# Fitting a minibinder to a mixed surface on a Pseudomonas protein

How can a small helical protein grip a surface that is both greasy and charged? This site, on a pyridoxamine 5'-phosphate oxidase N-terminal domain-containing protein from Pseudomonas, sets leucine and isoleucine among serine, aspartate and basic residues. A binder must cover the hydrocarbon without leaving polar groups stranded.

Target sequence: MLDLILAKVWSDLSIPVGGIPNPFRLMQLATVNTEGQPKVSTVVLRHADASTKSIIFYVDKRSAKLAEILAEPRVGITSVDPSGKRQLRVEGLGELLSDVSLLARHWEQARGRTQALFRHGRIPGEAISSPSTAYETHMDGFKNFALLAVHLRQIEWLDLTQDIHQRARFILQGDHWQAGWIAP

Starting 92-residue binder: DEEDEEEAFRLLQQAFDLLQQLYREAEDDDDSPSRRRKRSSIRKRIAKLLARAAKILKKLKKSGEFNEELADAFAAAVAAFLASIKASKKKQ

Folding the sequences together gives this model.
Amino acid sequence: MLDLILAKVWSDLSIPVGGIPNPFRLMQLATVNTEGQPKVSTVVLRHADASTKSIIFYVDKRSAKLAEILAEPRVGITSVDPSGKRQLRVEGLGELLSDVSLLARHWEQARGRTQALFRHGRIPGEAISSPSTAYETHMDGFKNFALLAVHLRQIEWLDLTQDIHQRARFILQGDHWQAGWIAP
Amino acid sequence: DEEDEEEAFRLLQQAFDLLQQLYREAEDDDDSPSRRRKRSSIRKRIAKLLARAAKILKKLKKSGEFNEELADAFAAAVAAFLASIKASKKKQ
């Protein structure tokens, strides 16, 4: 059962953007800023690779999240499927990817609406006088575009869909996952 | 093509859900004829889903559109299915 659950988790995470729904597409990412304060943001899962044990998000180079992850790479993630009855929790290490060819490939695959997020002339989180001010200037979005990889060290899976709830924990030990049941 | 890749992932989602159901049914000590028929029906459905996914994977491989994550998911589903068959033979 535990090997099946882990395989299912990676299969769900690997569903491409668009088409059929990925149940864990939206993730809540926890980071620690340079002052030691907890921060949480919603991120969109863009890629998953079970062989490298990593997941990828798009981030804006201008955002505080970049500096946070560079200073403290330990991150936490939670995601809940649309039913509310299946939950994923992840702990891992964040890495900002710098390979220009990889960045360009992901940028070219991104939808126009996604690319537009990186074209705003104002820095994410900057104080503005009104909402429309954020759209007054635009810039080359690719120069603001970065990839955040999270290298998974622990996965927790919760399934509330049956009378007996199931909660599993997978801990990375070398190159394999040590699996166990844990209390819900 | 993207439609074939999406269909293969959809088939695997269904196969994994049925495999999880099959493993739960195998933990039950009730080995009645109706329970055995239920498990056999589930196994036949899984076999059909995996056969369809295999055809798509062969097509994607021939066209040069191979996806390693999809292939890994398929291999894991097949391994779980074969393990369920071995466990069923042990109970007989």

All structures and binding effects here come from computation, not experiment. The binder's first helix lies along the target's N-terminal helix, with support from its third. Each mutant is built from, and compared with, the working design, the best so far. Mutated positions always belong to the binder.

## What does D to R at position 28 do?

It is expected to enhance affinity, and becomes the working design. Neither side chain holds a steady target contact from this loop, so contacts do not explain the gain. A positive charge may suit the acidic target surface nearby.

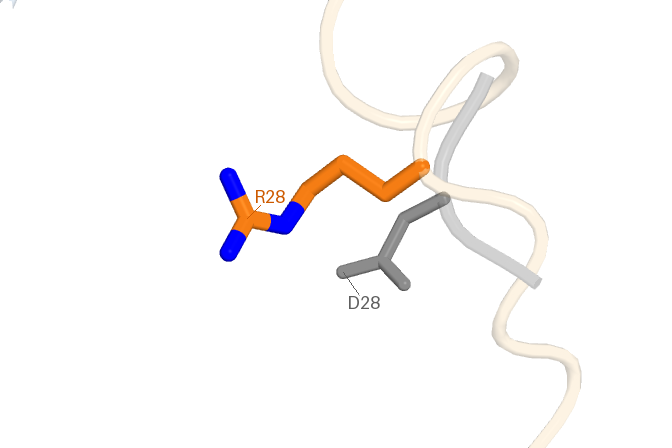
D to R at position 28, with no target residue near enough to draw; close-ups show old side chains in gray, new ones in orange and target residues in blue. Throughout, dashed lines are the polar contacts of just the one model drawn; some don't hold up in repeat predictions, and the text doesn't count them.

## What about Q to I at position 20, E to D at 25 and E to M at 69?

This mutant scores above the working design and replaces it. In the first helix, Q20 touched target W157 and hydrogen-bonded to D159 and Q166; isoleucine instead rests against target L4 and K8, whose hydrocarbon portions suit it. In the third helix, methionine keeps contact with target S14 and removes a negative charge beside target D49. Position 25 has no steady contact either way. Better packing and less repulsion are both plausible, but neither is isolated.

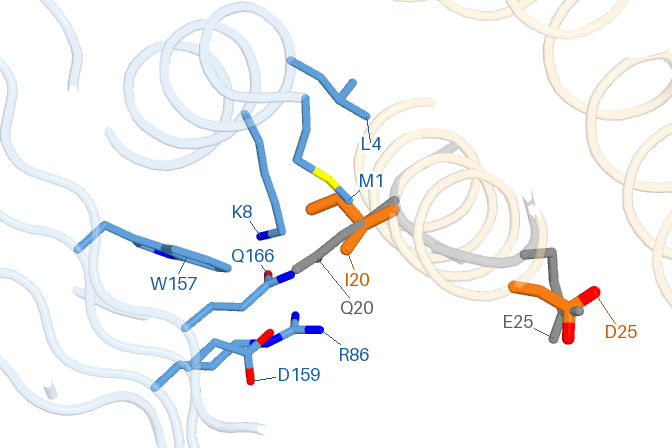
Q to I at position 20 and E to D at 25, with target residues including L4, K8, W157 and D159.

## How does A to E at position 73 fare?

The model makes it far less likely to bind, and it is dropped. The third-helix alanine sat against target S11, while glutamate finds no steady partner. Binder F16 and I20 also lose target L4, and binder E6 loses its hydrogen bond to the target G19 backbone. A longer, charged side chain probably fits poorly here and shifts the helices.

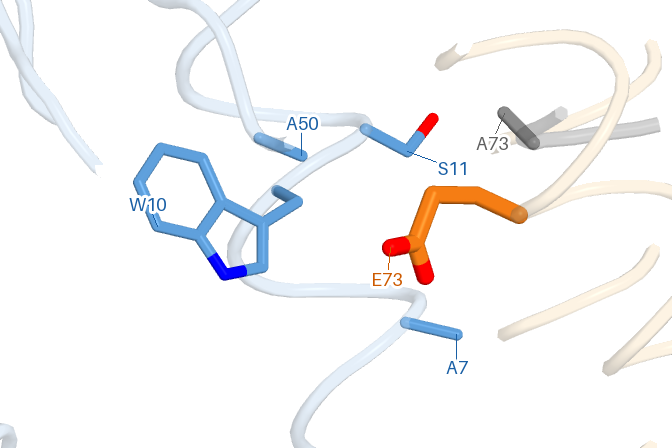
A to E at position 73, with target A7, W10, S11 and A50.

## What follows from F to H at position 9, Q to E at 14 and E to Q at 68?

Affinity is expected to rise, and all three are kept. Histidine preserves the first-helix phenylalanine's contacts with target S14, I15 and P16 and adds target I20. A more polar ring may suit this mixed patch, though the other mutations, which make no steady contact, could contribute. The gain comes despite binder E6 losing its bond to target G19 and binder A73 leaving target S11.

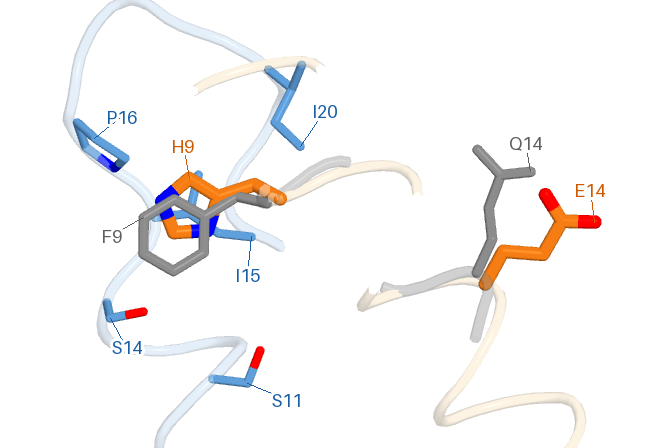
F to H at position 9 and Q to E at 14, with target S11, S14, I15, P16 and I20.

## What happens with Q to N at position 13?

The mutant scores far below the working design and is set aside. The shorter first-helix amide trades contact with target I15 for a hydrogen bond to target S11, and binder H9 loses target I20. In this setting, the new bond apparently cannot repay the lost packing.

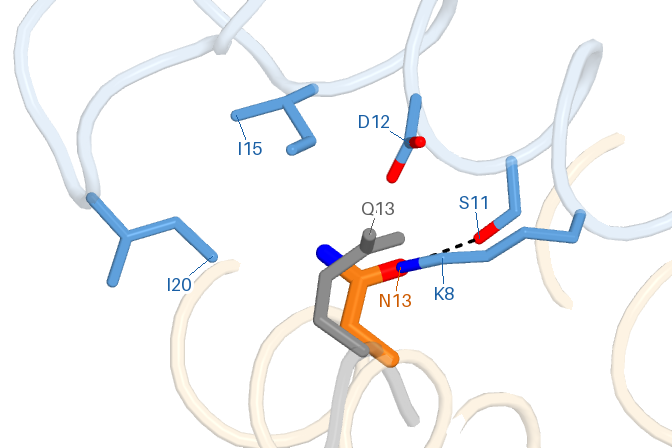
Q to N at position 13, with target K8, S11, D12, I15 and I20.

## And F to W at position 16, L to T at 19 and R to H at 24?

Binding becomes much less likely by the model, so none is retained. These first-helix positions covered much of the site: F16 lay against target L4, A7, K8 and S11, L19 against target L4, and R24 formed a salt bridge with target D159. The mutant cannot be placed reliably on the target, leaving its contacts unknown and the blame unassigned.

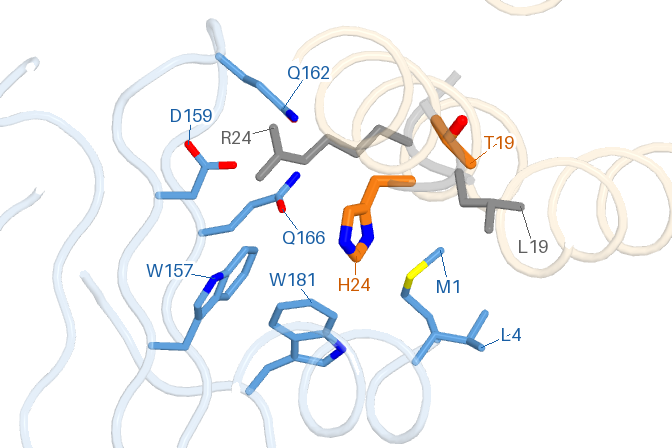
R to H at position 24 and L to T at 19, with target residues including L4, D159 and Q166.

## What comes of Q to N at position 13, F to L at 16, R to Q at 24 and A to V at 76?

Together they are expected to enhance affinity, and they enter the working design. N13 now hydrogen-bonds to target K8, S11 and D12. The smaller L16 keeps target A7 and K8, while third-helix V76 meets target D3, L4 and A7, where alanine only grazed A7. Q24 replaces the salt bridge to target D159 with a hydrogen bond and retains one to target Q166.

Binder H9 gains hydrogen bonds to target S11 while losing P16 and I20, and binder E6 bonds to the target I20 backbone. Asparagine alone was costly, so its value seems to depend on its companions; perhaps leucine lets the helix settle differently. No single mutation can take the credit.

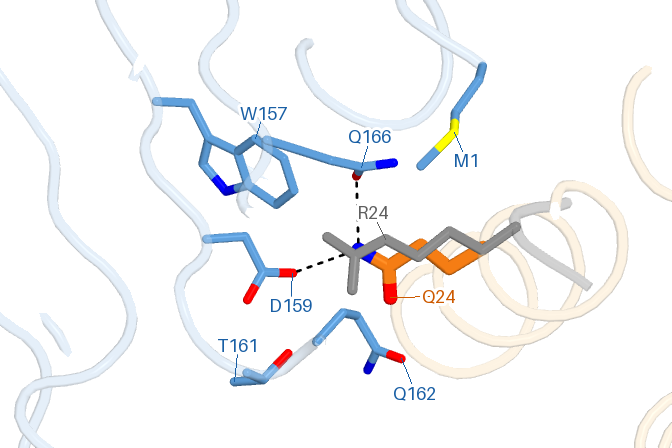
R to Q at position 24, with target residues including M1, D159, Q162 and Q166.

## What is the effect of E to A at position 6, K to E at 61 and S to A at 88?

Predicted affinity is about unchanged, and the working design stays. Alanine gives up the first-helix glutamate's contacts with target G19 and I20, including the backbone hydrogen bond, suggesting these are dispensable. The other positions have no steady target contact before or after.

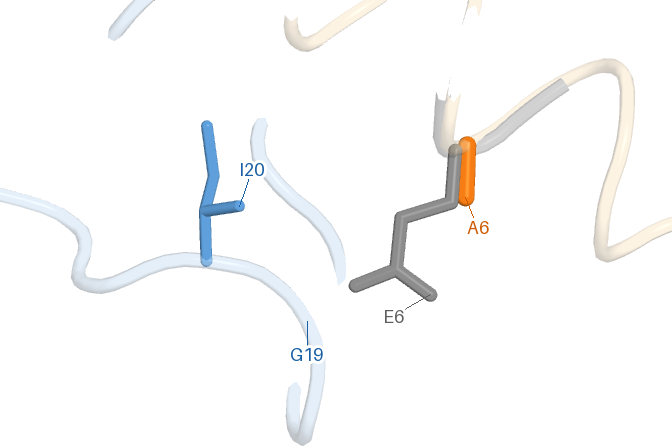
E to A at position 6, with target G19 and I20.

## Where does Q to E at position 21 lead?

It scores level with the working design and is not adopted. Although in the first helix, neither residue steadily touches the target, which probably makes the added charge harmless.

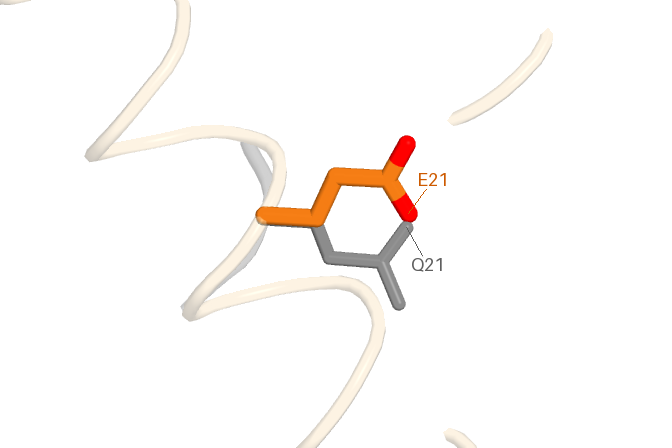
Q to E at position 21, with no target residue within drawing range.

## What about E to R at position 6, N to S at 13, M to L at 69 and F to Y at 81?

This set is expected to reduce affinity sharply and is discarded. Serine keeps hydrogen bonds to target K8 and D12 but misses S11, as does binder H9 now. L69 moves from target S11 to S14, and binder V76 loses target D3. R6 bonds to the backbone of target V17 instead of I20, while position 81 makes no steady contact. Weakened bonding around target S11 is a plausible cause, though unproven.

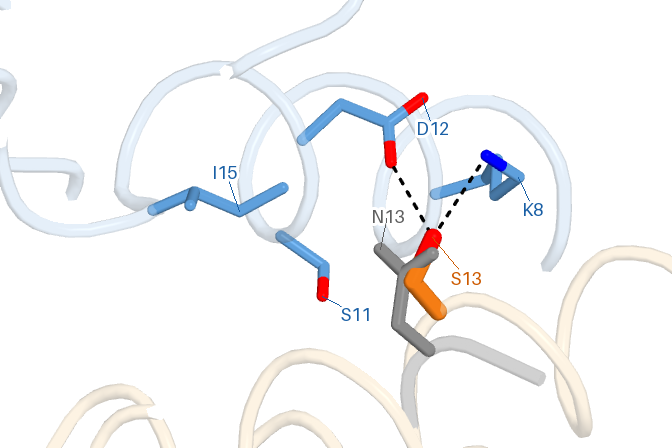
N to S at position 13, with target K8, S11, D12 and I15.

## How does N to H at position 13 compare?

It falls far below the working design in score and is left behind. Histidine keeps the hydrogen bond to target D12 and touches target I20, but loses K8 and S11. Binder E6 also loses its backbone bond. The ring probably cannot match the compact amide's geometry.

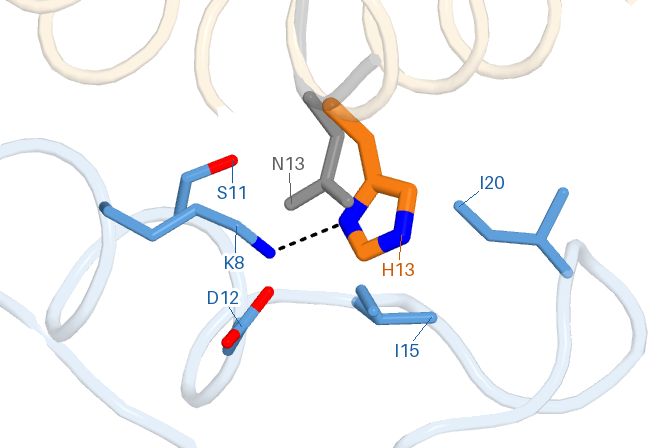
N to H at position 13, with target K8, S11, D12, I15 and I20.

## What does I to L at position 42 do?

The mutant is about as likely to bind, by the model, and is not kept. This conservative second-helix swap involves no steady target contact.

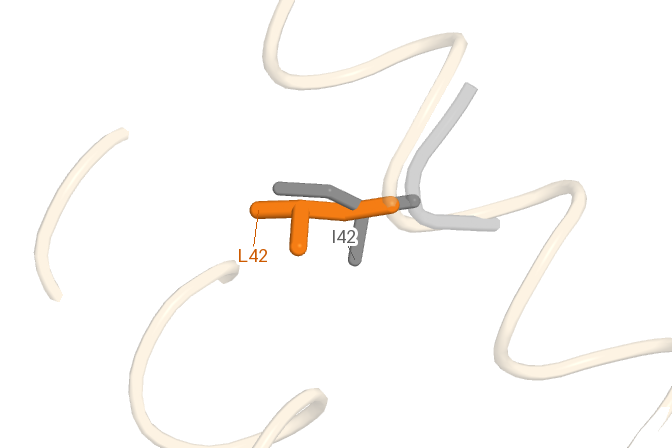
I to L at position 42, with no target residue close enough to show.

## And E to N at position 5, L to M at 82 and S to A at 88?

Expected affinity holds steady, as does the working design. None of these first- and third-helix residues engages the target consistently, before or after.

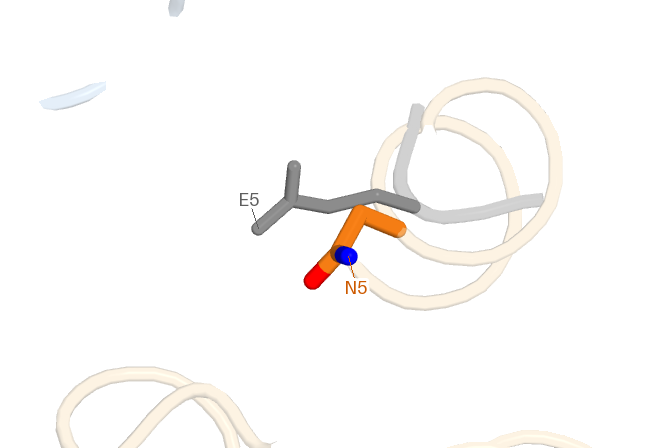
E to N at position 5, with no target residue near enough to appear.

## What happens with L to W at position 16?

A large drop in affinity is predicted, and leucine stays. It fitted against target A7 and K8, whereas tryptophan yields no dependable placement of the binder. Since phenylalanine and leucine both fit, the double ring is probably too bulky, which could also explain the earlier tryptophan mutant.

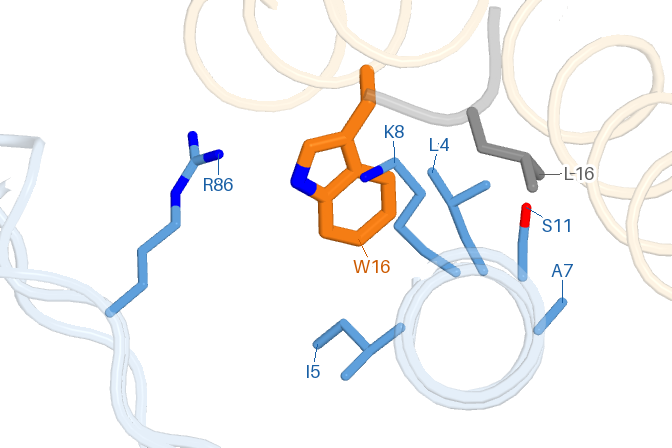
L to W at position 16, with target L4, I5, A7, K8, S11 and R86.

## How does A to L at position 8 fare?

It scores much the same and is not carried forward. Neither first-helix residue steadily meets the target. Binder E6 loses its bond to the target I20 backbone, again suggesting that bond matters little.

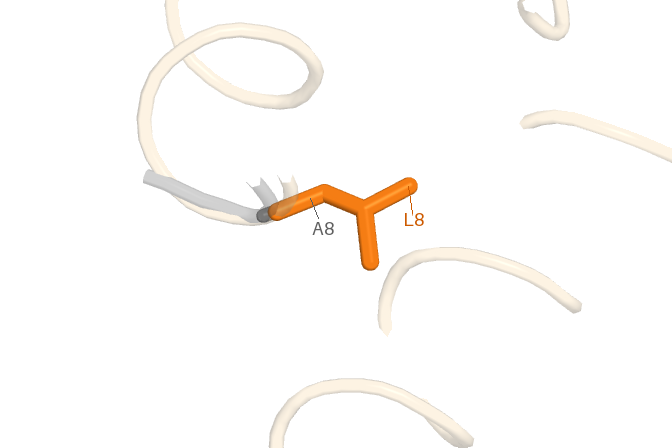
A to L at position 8, with no target residue within drawing range.

## What follows from K to E at position 61?

Predicted binding hardly moves, so lysine remains. This second-helix position has no steady target contact with either charge.

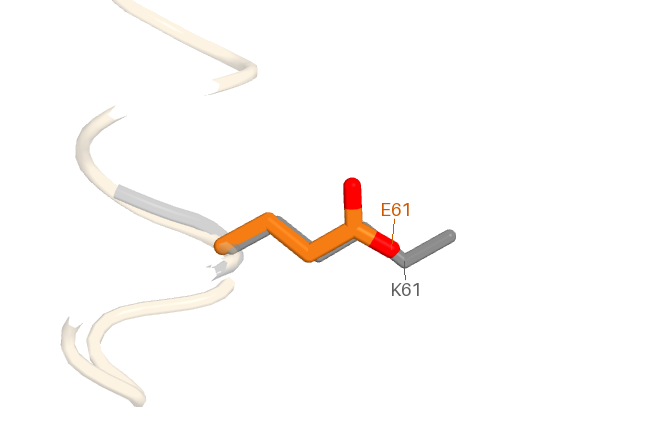
K to E at position 61, with no target residue close enough to show.

## Which design comes out best?

It is the working design completed by the mutations at positions 13, 16, 24 and 76, which also carries those at 9, 14, 20, 25, 28, 68 and 69. It scores far above the start, with a confidently modelled interface.

Final sequence: DEEDEEEAHRLLNEALDLLIQLYQDAERDDDSPSRRRKRSSIRKRIAKLLARAAKILKKLKKSGEFNQMLADAFAVAVAAFLASIKASKKKQ

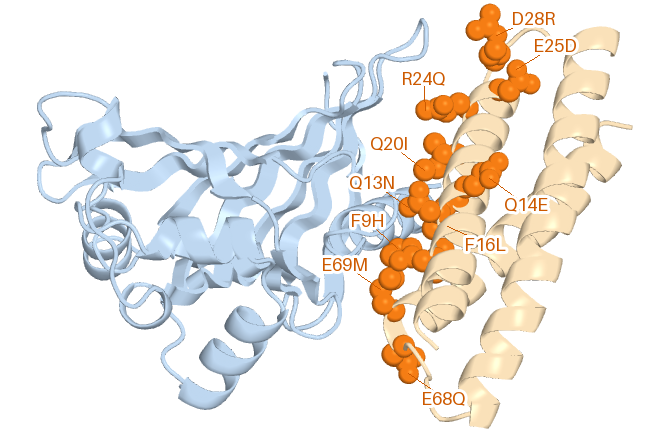
The final complex, with the target pale blue, the binder pale orange and side chains that differ from the start as orange spheres.

## What does this target want from a binder?

The predictions favor moderately sized nonpolar side chains against target L4, A7 and K8, supplied by binder L16, L19, I20 and V76, with Y23 covering target M1 and L4. Beside them, binder H9 and N13 offer hydrogen bonds around target S11, although asparagine is favored only alongside its companion mutations.

Farther along, the model favors polar partners: binder D17 pairs with target R86, Q24 with target D159 and Q166, and R28, in the final complex, with target D163. Neutral methionine at binder position 69 avoids a like charge near target D49.

The predictions argue against tryptophan at binder position 16, glutamate at 73, and histidine in place of N13. Most mutations tested away from the interface are expected to change little.